# Nanobody substitutions against a MarR family regulator

The nanobody covered a mostly helical surface on its target, a bacterial DNA-binding transcriptional regulator of the MarR family. The site joined a hydrophobic patch bordered by charged residues to the polar helix at the C-terminus. Every structure and outcome here was computed, so effects on binding are plausible predictions rather than measurements.

Target sequence: MTVVLYSTILYSMEVEEIKTYGGFLISQIKQLQGRAFEKMLKESGIDAFNGAQGRILYVLWERESLTISEIGHLTSLAKTTLTGMLDRMEESGLVERTADKKNRRQVIISITDKARRYKEEYDSVSERMNELFYKGFKKEEVDVFEDMLRHIIGNLEE

Starting nanobody: QVQLVESGGGLVQAGGSLRLSCAASGLSPLVRAMGWFRQAPGKEREFVAAISWGGKTNYADSVKGRFTISRDNSKNTQYLQMNSLKPEDTAVYYCAASWRYRFTSVDEVDYWGQGTQVTVSS

A model of the two together, with the target as the first chain:
């Protein structure tokens, strides 16, 4: 009697530990989507930045200057990774750095005219990616899916 | 393009209730929370309530206990249940969305709706 109960509990714990697949599936989606998006950028003639840098530019296209800390929060990138990416983007003429005169511990990242000109092409590539990503889904299914993703992001960030 | 569309406003007697809805479309992936502000004639737009996708809520002191903000987990829609309404609740109510998961001032809002009128009569 006691042995059967313990075995059931242990089996339930093992099944429960592997019965949700969301994290693994998201990791697979990230890899597959990332490769597809890189290919679409190249096909569209965008060779000035890669997909990861494009996500930083997306934030800056929405708000043309931000602190490094703000960009890290909005992109979920570790500071060391973000700093290296911003160095390369500055070398490529996509962003500029300035010191915040009121708070010398903060660095302001601003988008350049060069980067601004890529927005329409990037939006077109993003639309192609979305058509592939959501092929076969209805609008209400996409809305539910994205709401759930935002909820998970909130759980992880809050 | 981001669109926030309010509904559910109208005329109600003091002590009554209204439920406002805000449906979002084209919502930026950077948005972390939605909420409500209101503006009475001759006054500045003031914070009412906000809810993050993680489910955390905050309220202005003037509405706490009377108003409840919620969202539909199946859609990008948020609701404001307004109970025990008073004439001083009369205002245009604006749906708001922010890149911040918590916000309380107009400067922190990234997207606004067009507003819906709520009028509370004696």
């Amino acid at each position: 009697m006691t042995v059967v109960l313990y075995s059931t509990i242990l089996y339930s714990m093992e099944v429960e530990e592997i019965k949700t697949y969301g994290g693994f599936l998201i990791s697979q989606i990230k890899q597959l989507q990332g490769r597809a998006f890189e290919k679409m950028l190249k096909e569209s003639g965008i060779d000035a930045f890669n997909g990861a840098q494009g996500r930083i530019l997306y934030v800056l296209w929405e708000r043309e200057s931000l602190t490094i800390s703000e960009i890290g929060h909005l992109t979920s990138l570790a500071k060391t990774t973000l700093t290296g990416m911003l160095d390369r983007m500055e070398e490529s003429g996509l962003v500029e750095r300035t010191a915040d005169k009121k708070n010398r511990r903060q660095v302001i990242i601003s988008i350049t005219d060069k980067a601004r000109r890529y927005k329409e092409e990037y939006d077109s590539v993003s639309e192609r990616m979305n058509e592939l990503f959501y092929k076969g889904f209805k609008k209400e299914e996409v809305d539910v899916f994205e709401d759930m993703l935002r909820h998970i992001i909130g759980n992880l960030e809050e | 393009q981001v669109q926030l569309v309010e509904s559910g406003g109208g005329l109600v007697q003091a002590g009554g209730s209204l439920r406002l809805s805000c449906a979002a479309s084209g919502l930026s992936p950077l948005v972390r929370a939605m909420g409500w502000f209101r503006q009475a004639p001759g006054k500045e737009r003031e914070f009412v309530a906000a809810i993050s996708w993680g489910g955390k809520t905050n309220y202005a002191d003037s509405v706490k206990g009377r108003f409840t903000i919620s969202r539909d987990n199946s859609k990008n829609t948020q609701y404001l249940q307004m109970n025990s309404l008073k004439p001083e609740d009369t205002a245009v109510y604006y749906c708001a969305a922010s890149w911040r998961y918590r916000f309380t001032s107009v400067d922190e809002v990234d997207y606004w709706g067009q507003g819906t009128q709520v009028t509370v009569s004696s």

Numbering runs sequentially along each chain, without an antibody scheme. Initially, CDR1 reached from target Y58 and V59 across to R150 and E157, CDR2 lay along the C-terminal helix, and CDR3 met target E62, R63, L74 and E158. Each trial altered the reference, meaning the best nanobody so far.

## Trial 1: S28P and G54I

Binder S28 and G54 made backbone hydrogen bonds to target R150 and E158, respectively. The variant was far inferior by the score and could not be placed reliably. Proline restricts the backbone and isoleucine adds bulk where glycine had none, so either may have distorted its loop.

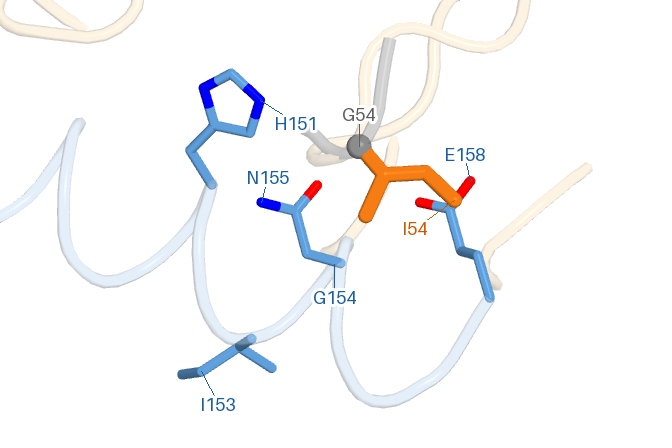
G54I overlaid on the reference pose near target H151, G154 and E158, with the old residue gray, the new orange and the target's residues blue. In every panel, a dashed line is a polar contact in that particular model; some don't hold up in repeat predictions, and the text doesn't count them.

## Trial 2: L30K and W53Y

Binder L30 rested against target V59 and E62, while W53 hydrogen-bonded to target D147 and lay against R150 and H151. By the score, this pair was far inferior. No dependable pose emerged, though placing a charge beside the hydrophobic patch was one plausible cost.

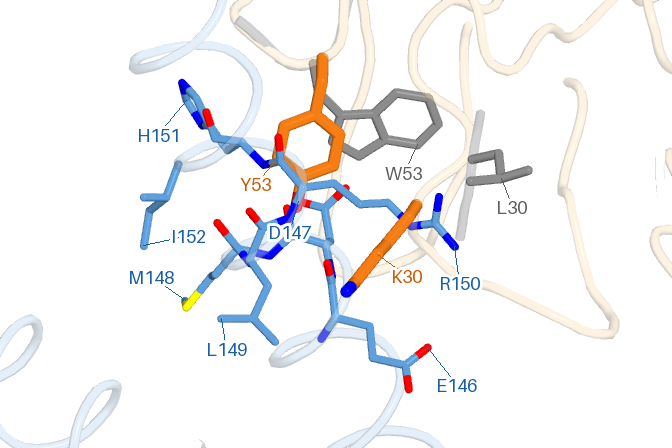
W53Y and L30K overlaid on the reference pose, with target D147, R150 and H151.

## Trial 3: S28N and S52I

Binder S28 bonded through its backbone to target R150, and S52 hydrogen-bonded to target E158. Replacing both serines proved inferior by the score and left the placement uncertain. Isoleucine lacks serine's hydroxyl, which may have mattered beside the glutamate.

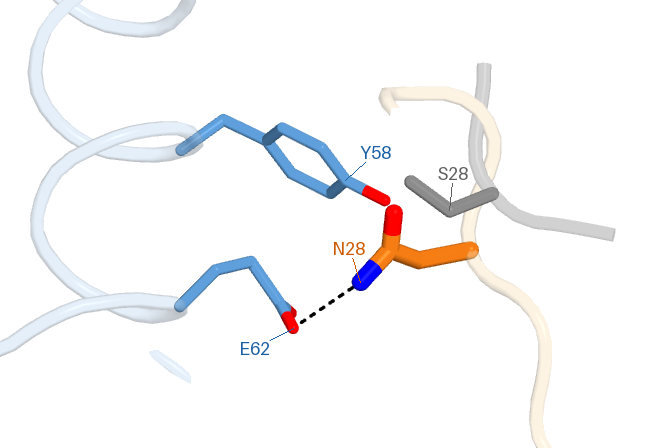
S28N with target Y58 and E62.

## Trial 4: L30V and S52E

Binder L30 touched target V59 and E62, and S52 bonded to target E158. The result was far inferior by the score, with no trustworthy pose. Valine may have been too short for the patch, or the new glutamate may have repelled target E158.

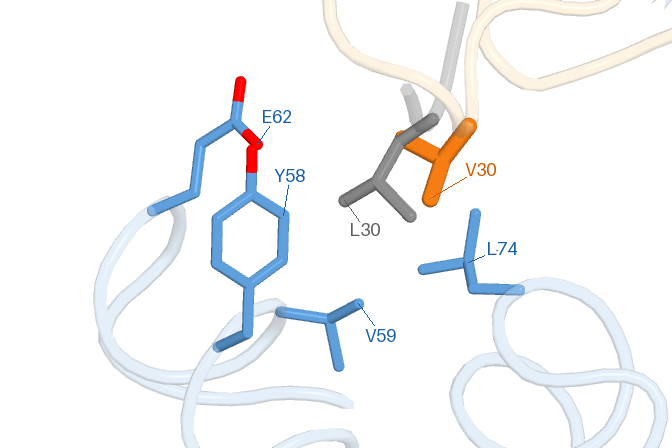
L30V with target Y58, V59, E62 and L74.

## Trial 5: L27R and S52Y

The backbone of binder L27 bonded to target R150, while S52 engaged target E158. This variant came out inferior by the score. Its position was unresolved, so repulsion between the arginines and crowding by tyrosine remained guesses.

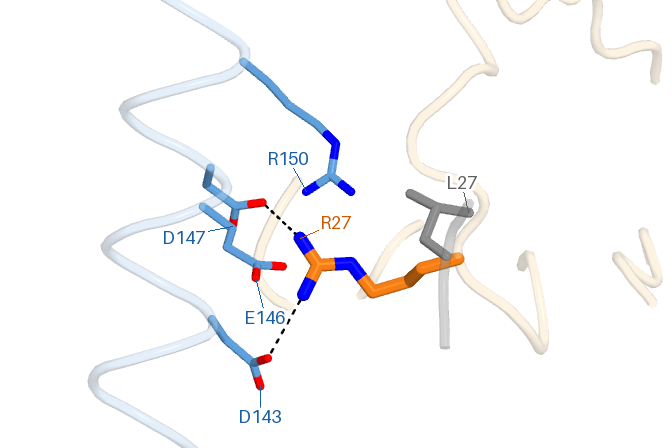
L27R with target E146, D147 and R150.

## Trial 6: L27W and L30W

Tryptophan replaced binder L27, whose backbone met target R150, and L30, which contacted target V59 and E62. The double substitution was far inferior by the score and gave no convincing complex. Either large ring may have been hard to accommodate.

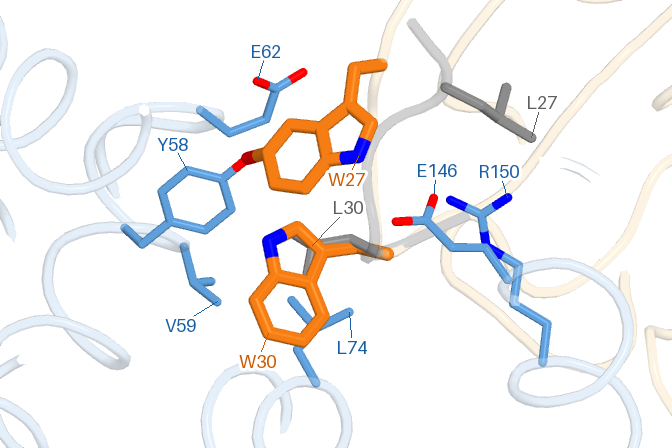
L30W and L27W with target Y58, V59, L74 and R150.

## Trial 7: V31T and W99Y

Binder V31 only grazed target R150, whereas W99 lay against target E62, R63 and L74. By the score, the variant was far inferior, and the starting design remained the reference. A smaller ring at 99 might have covered less surface, but there was no reliable pose to confirm this.

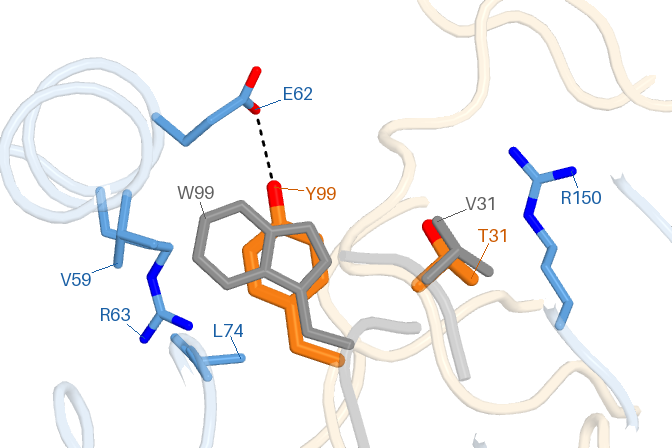
W99Y and V31T with target E62, R63, L74 and R150.

## Trial 8: S28T and L30F

Binder S28 held target R150 through its backbone, and L30 touched target V59 and E62. This pair was superior by the score and became the reference. T28 kept the backbone bond, while F30 retained leucine's partners and added target Y58 and L74. The phenyl ring probably filled the hydrophobic patch more fully, although threonine may also have contributed.

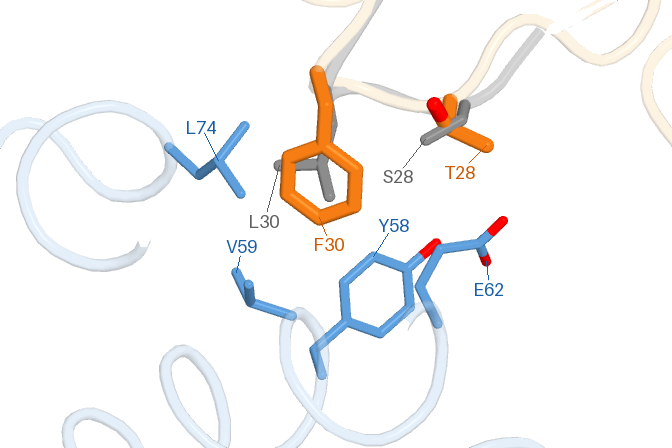
L30F and S28T with target Y58, V59, E62 and L74.

## Trial 9: F30K and Y101Q

Binder F30 spanned the hydrophobic patch, and Y101 now bonded to target E157 and rested against E158. The substitutions were inferior by the score. K30 formed a salt bridge with target E62 but lost Y58, and Q101 only brushed target H73 and E157. Binder R32 gained bonds to the target backbone at H73 and L74, while T28 and W53 lost theirs to target R150 and D147. The gains apparently did not offset the losses along the C-terminal helix.

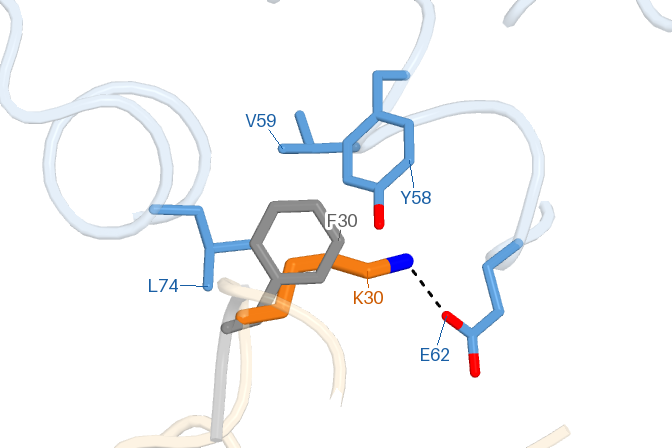
F30K with target Y58, V59, E62 and L74.

## Trial 10: W53Y and G54N

Binder W53 bonded to target D147 and covered R150 and H151, while the G54 backbone met target E158. The variant was about level by the score and was not kept. Y53 retained only target R150, but N54 settled against target H151 and hydrogen-bonded to E158 and the G154 backbone. Binder S52 lost its bond, and framework N73 reached target D147. Gains and losses seemed to cancel.

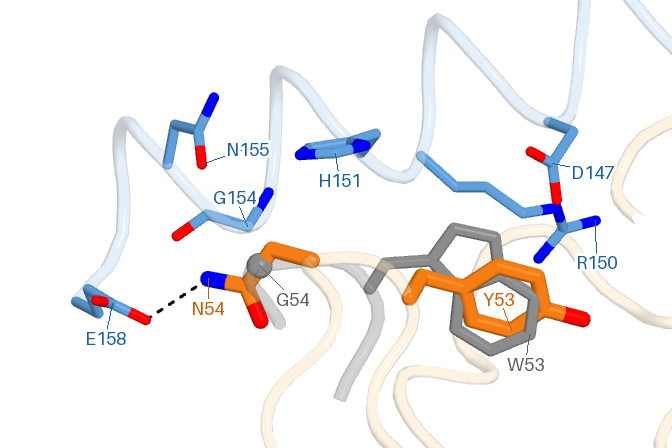
G54N and W53Y with target R150, H151, G154 and E158.

## Trial 11: F30L and G54N

Binder F30 contacted target Y58, V59, E62 and L74, and G54 bonded to target E158. This combination was far inferior by the score and lacked a credible pose. Since N54 had been tolerated in trial 10, losing the phenyl ring was the likelier cause.

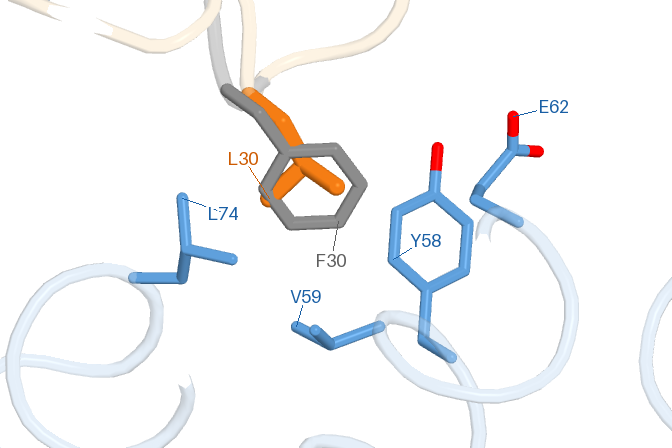
F30L with target Y58, V59, E62 and L74.

## Trial 12: F30M and W53D

Binder F30 occupied the hydrophobic patch, and W53 met target D147, R150 and H151. Removing both rings was far inferior by the score, and no placement was dependable. Flexible methionine may have fitted the patch poorly, and aspartate may have repelled target D147.

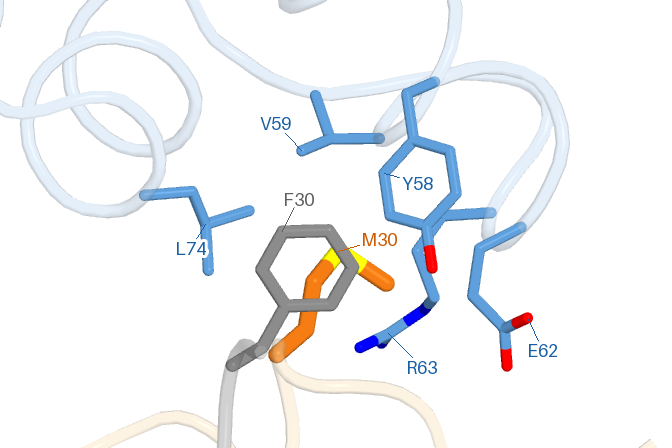
F30M with target Y58, V59, E62 and L74.

## Trial 13: G54N and Y101Q

Binder G54 offered target E158 a backbone bond, while Y101 engaged target E157 and E158. Superior by the score, this variant became the reference. N54 lay against target H151 and G154, hydrogen-bonding to N155 and the G154 backbone, and Q101 kept a bond to target E157.

Binder K56 formed a salt bridge with target E158 as S52 let go, R32 reached target I153, and W53 traded packing against target H151 for D147. Asparagine's small amide probably suited the helix's exposed polar groups, though its effect was not isolated.

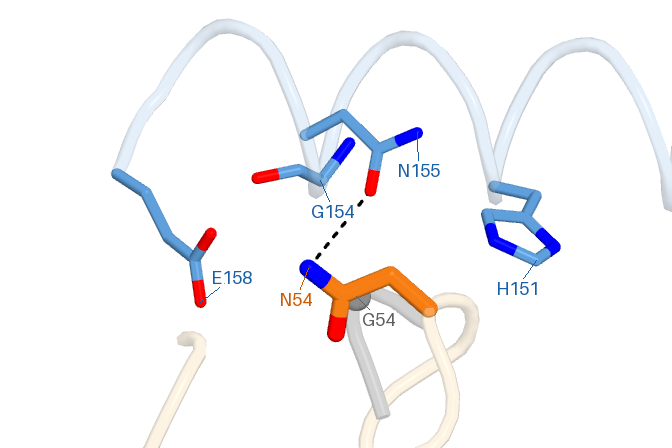
G54N with target H151, G154, N155 and E158.

## Trial 14: R32Y and N54S

Binder R32 touched target I153 and formed a salt bridge with E157, while N54 bonded to target G154 and N155. By the score, the pair was far inferior, and its pose was uncertain. Tyrosine could not supply the charge, and serine was perhaps too short to reproduce the amide's bonds.

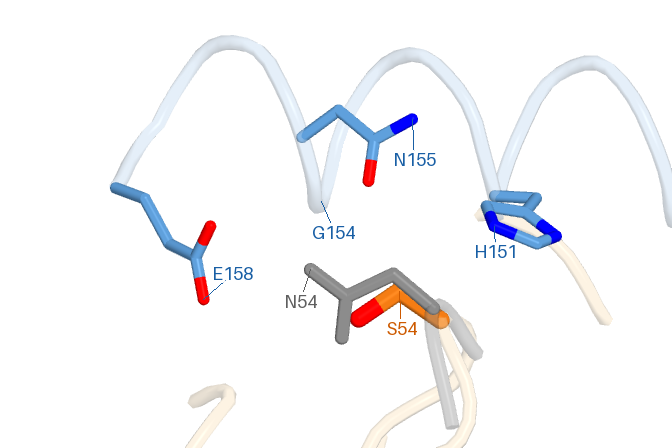
N54S overlaid on the reference pose, with target H151, G154 and N155.

## Trial 15: N54L and D110W

Binder N54 hydrogen-bonded to target G154 and N155, and D110 paired with target R63. The outcome was far inferior by the score. L54 kept the packing but lost the hydrogen bonds. W110 spread over target E62, R63, L66 and L74, with a backbone bond to R63 but no salt bridge. Binder W99 gained contacts, while R32, W53 and K56 lost some. Extra nonpolar contact apparently could not replace matched polar partners.

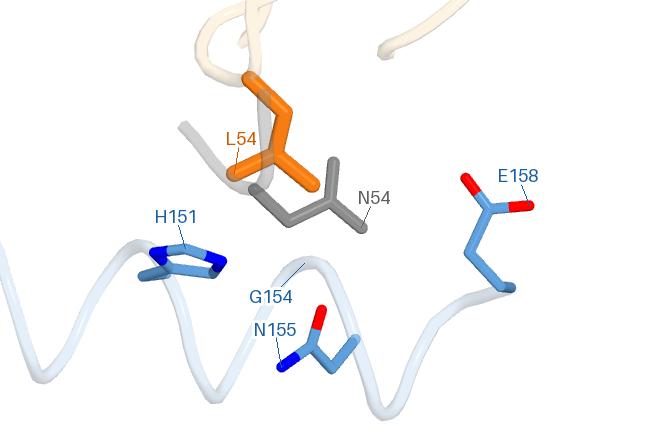
N54L with target H151, G154, N155 and E158.

## Trial 16: W53Y and R100Y

Binder W53 bonded to target D147 and leaned on R150, while R100 had no consistent partner. The variant proved superior by the score and was carried forward. Y53 kept only target R150, Y100 rested against target H73, and the W99 backbone bonded to that same histidine. Binder L27 lost its bond to target R150, and W99 left target E62. Because Y53 shed contacts, the new hold on target H73 seemed the likelier benefit, although the two substitutions were not separated.

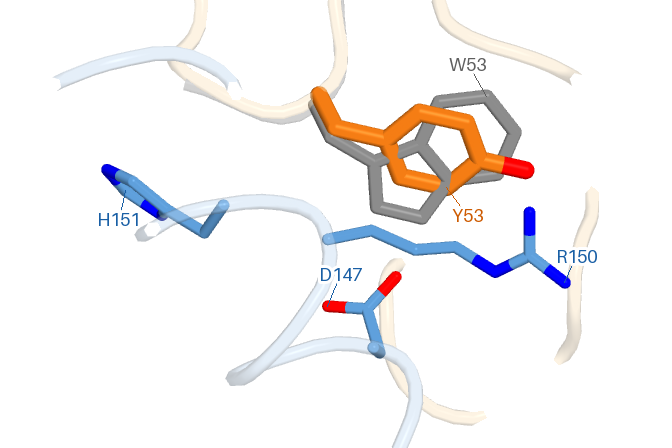
W53Y with target D147, R150 and H151.

## Trial 17: T28D and F30R

The binder T28 backbone bonded to target R150, and F30 covered the hydrophobic patch. The charged pair was far inferior by the score. D28 preserved the bond, but R30 packed only against target L74 and sat near the positive target R63. Binder Y111 also lost its bond to target E62. Lost packing and repulsion probably both contributed.

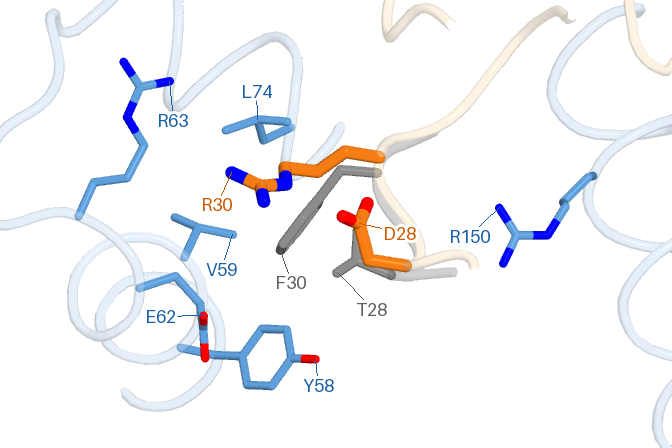
F30R and T28D with target Y58, R63, L74 and R150.

## Trial 18: R32Y and Y100R

Binder R32 engaged target I153 and E157, and Y100 touched target H73. This variant was inferior by the score. Neither new residue found a stable partner, and the nanobody shifted. Target R150 bonded to the backbone of binder P29 instead of T28 and V31, and binder F30 lost target E62. Removing supports on both sides of the site may have allowed the slip.

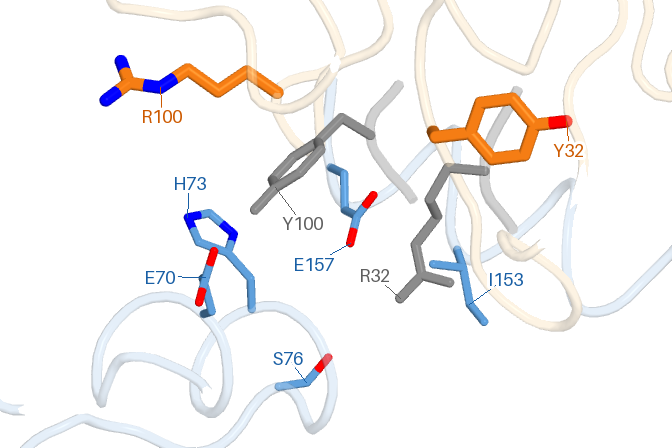
R32Y and Y100R with target H73, I153 and E157.

## The resulting design

The trial 16 variant was the best overall, carrying S28T, L30F, W53Y, G54N, R100Y and Y101Q. It was far superior to the start by the score, and its interface was predicted with confidence.

Final nanobody: QVQLVESGGGLVQAGGSLRLSCAASGLTPFVRAMGWFRQAPGKEREFVAAISYNGKTNYADSVKGRFTISRDNSKNTQYLQMNSLKPEDTAVYYCAASWYQRFTSVDEVDYWGQGTQVTVSS

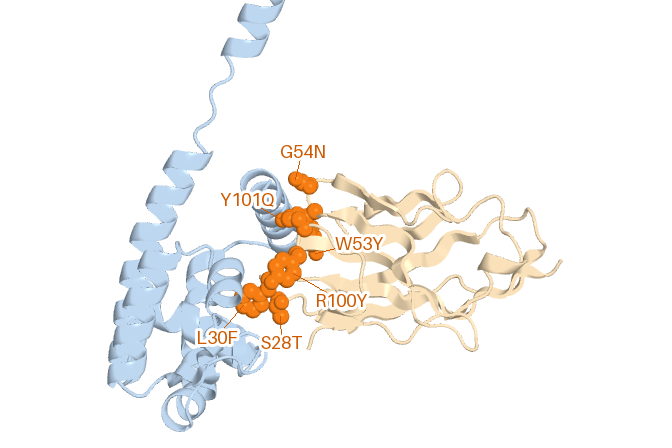
The whole final complex, with the target pale blue, the binder pale orange and side chains that differ from the start as orange spheres.

## What this target wants from a binder

The predictions favored phenylalanine at binder position 30, covering target Y58, V59, E62 and L74, with binder P29 alongside. In CDR3, they favored aromatic W99 and Y100 around target L74 and H73, acidic D110 opposite target R63, and Y111 hydrogen-bonded to target E62.

Along the C-terminal helix, the preferred partners were mostly polar. The small amide of binder N54 bonded to target G154, N155 and E158, positive R32 and polar Q101 met target E157, and framework R71 paired with target D147. Target R150 took backbone bonds from binder T28 and V31 and an aromatic neighbor at 53, where tryptophan or tyrosine could serve.

Because substitutions came in pairs, individual preferences remained inferences. The predictions argued against charged or aliphatic replacements for binder F30, large hydrophobic residues at 54, substitutions at S52, and trading the salt bridges of R32 or D110 for aromatic bulk.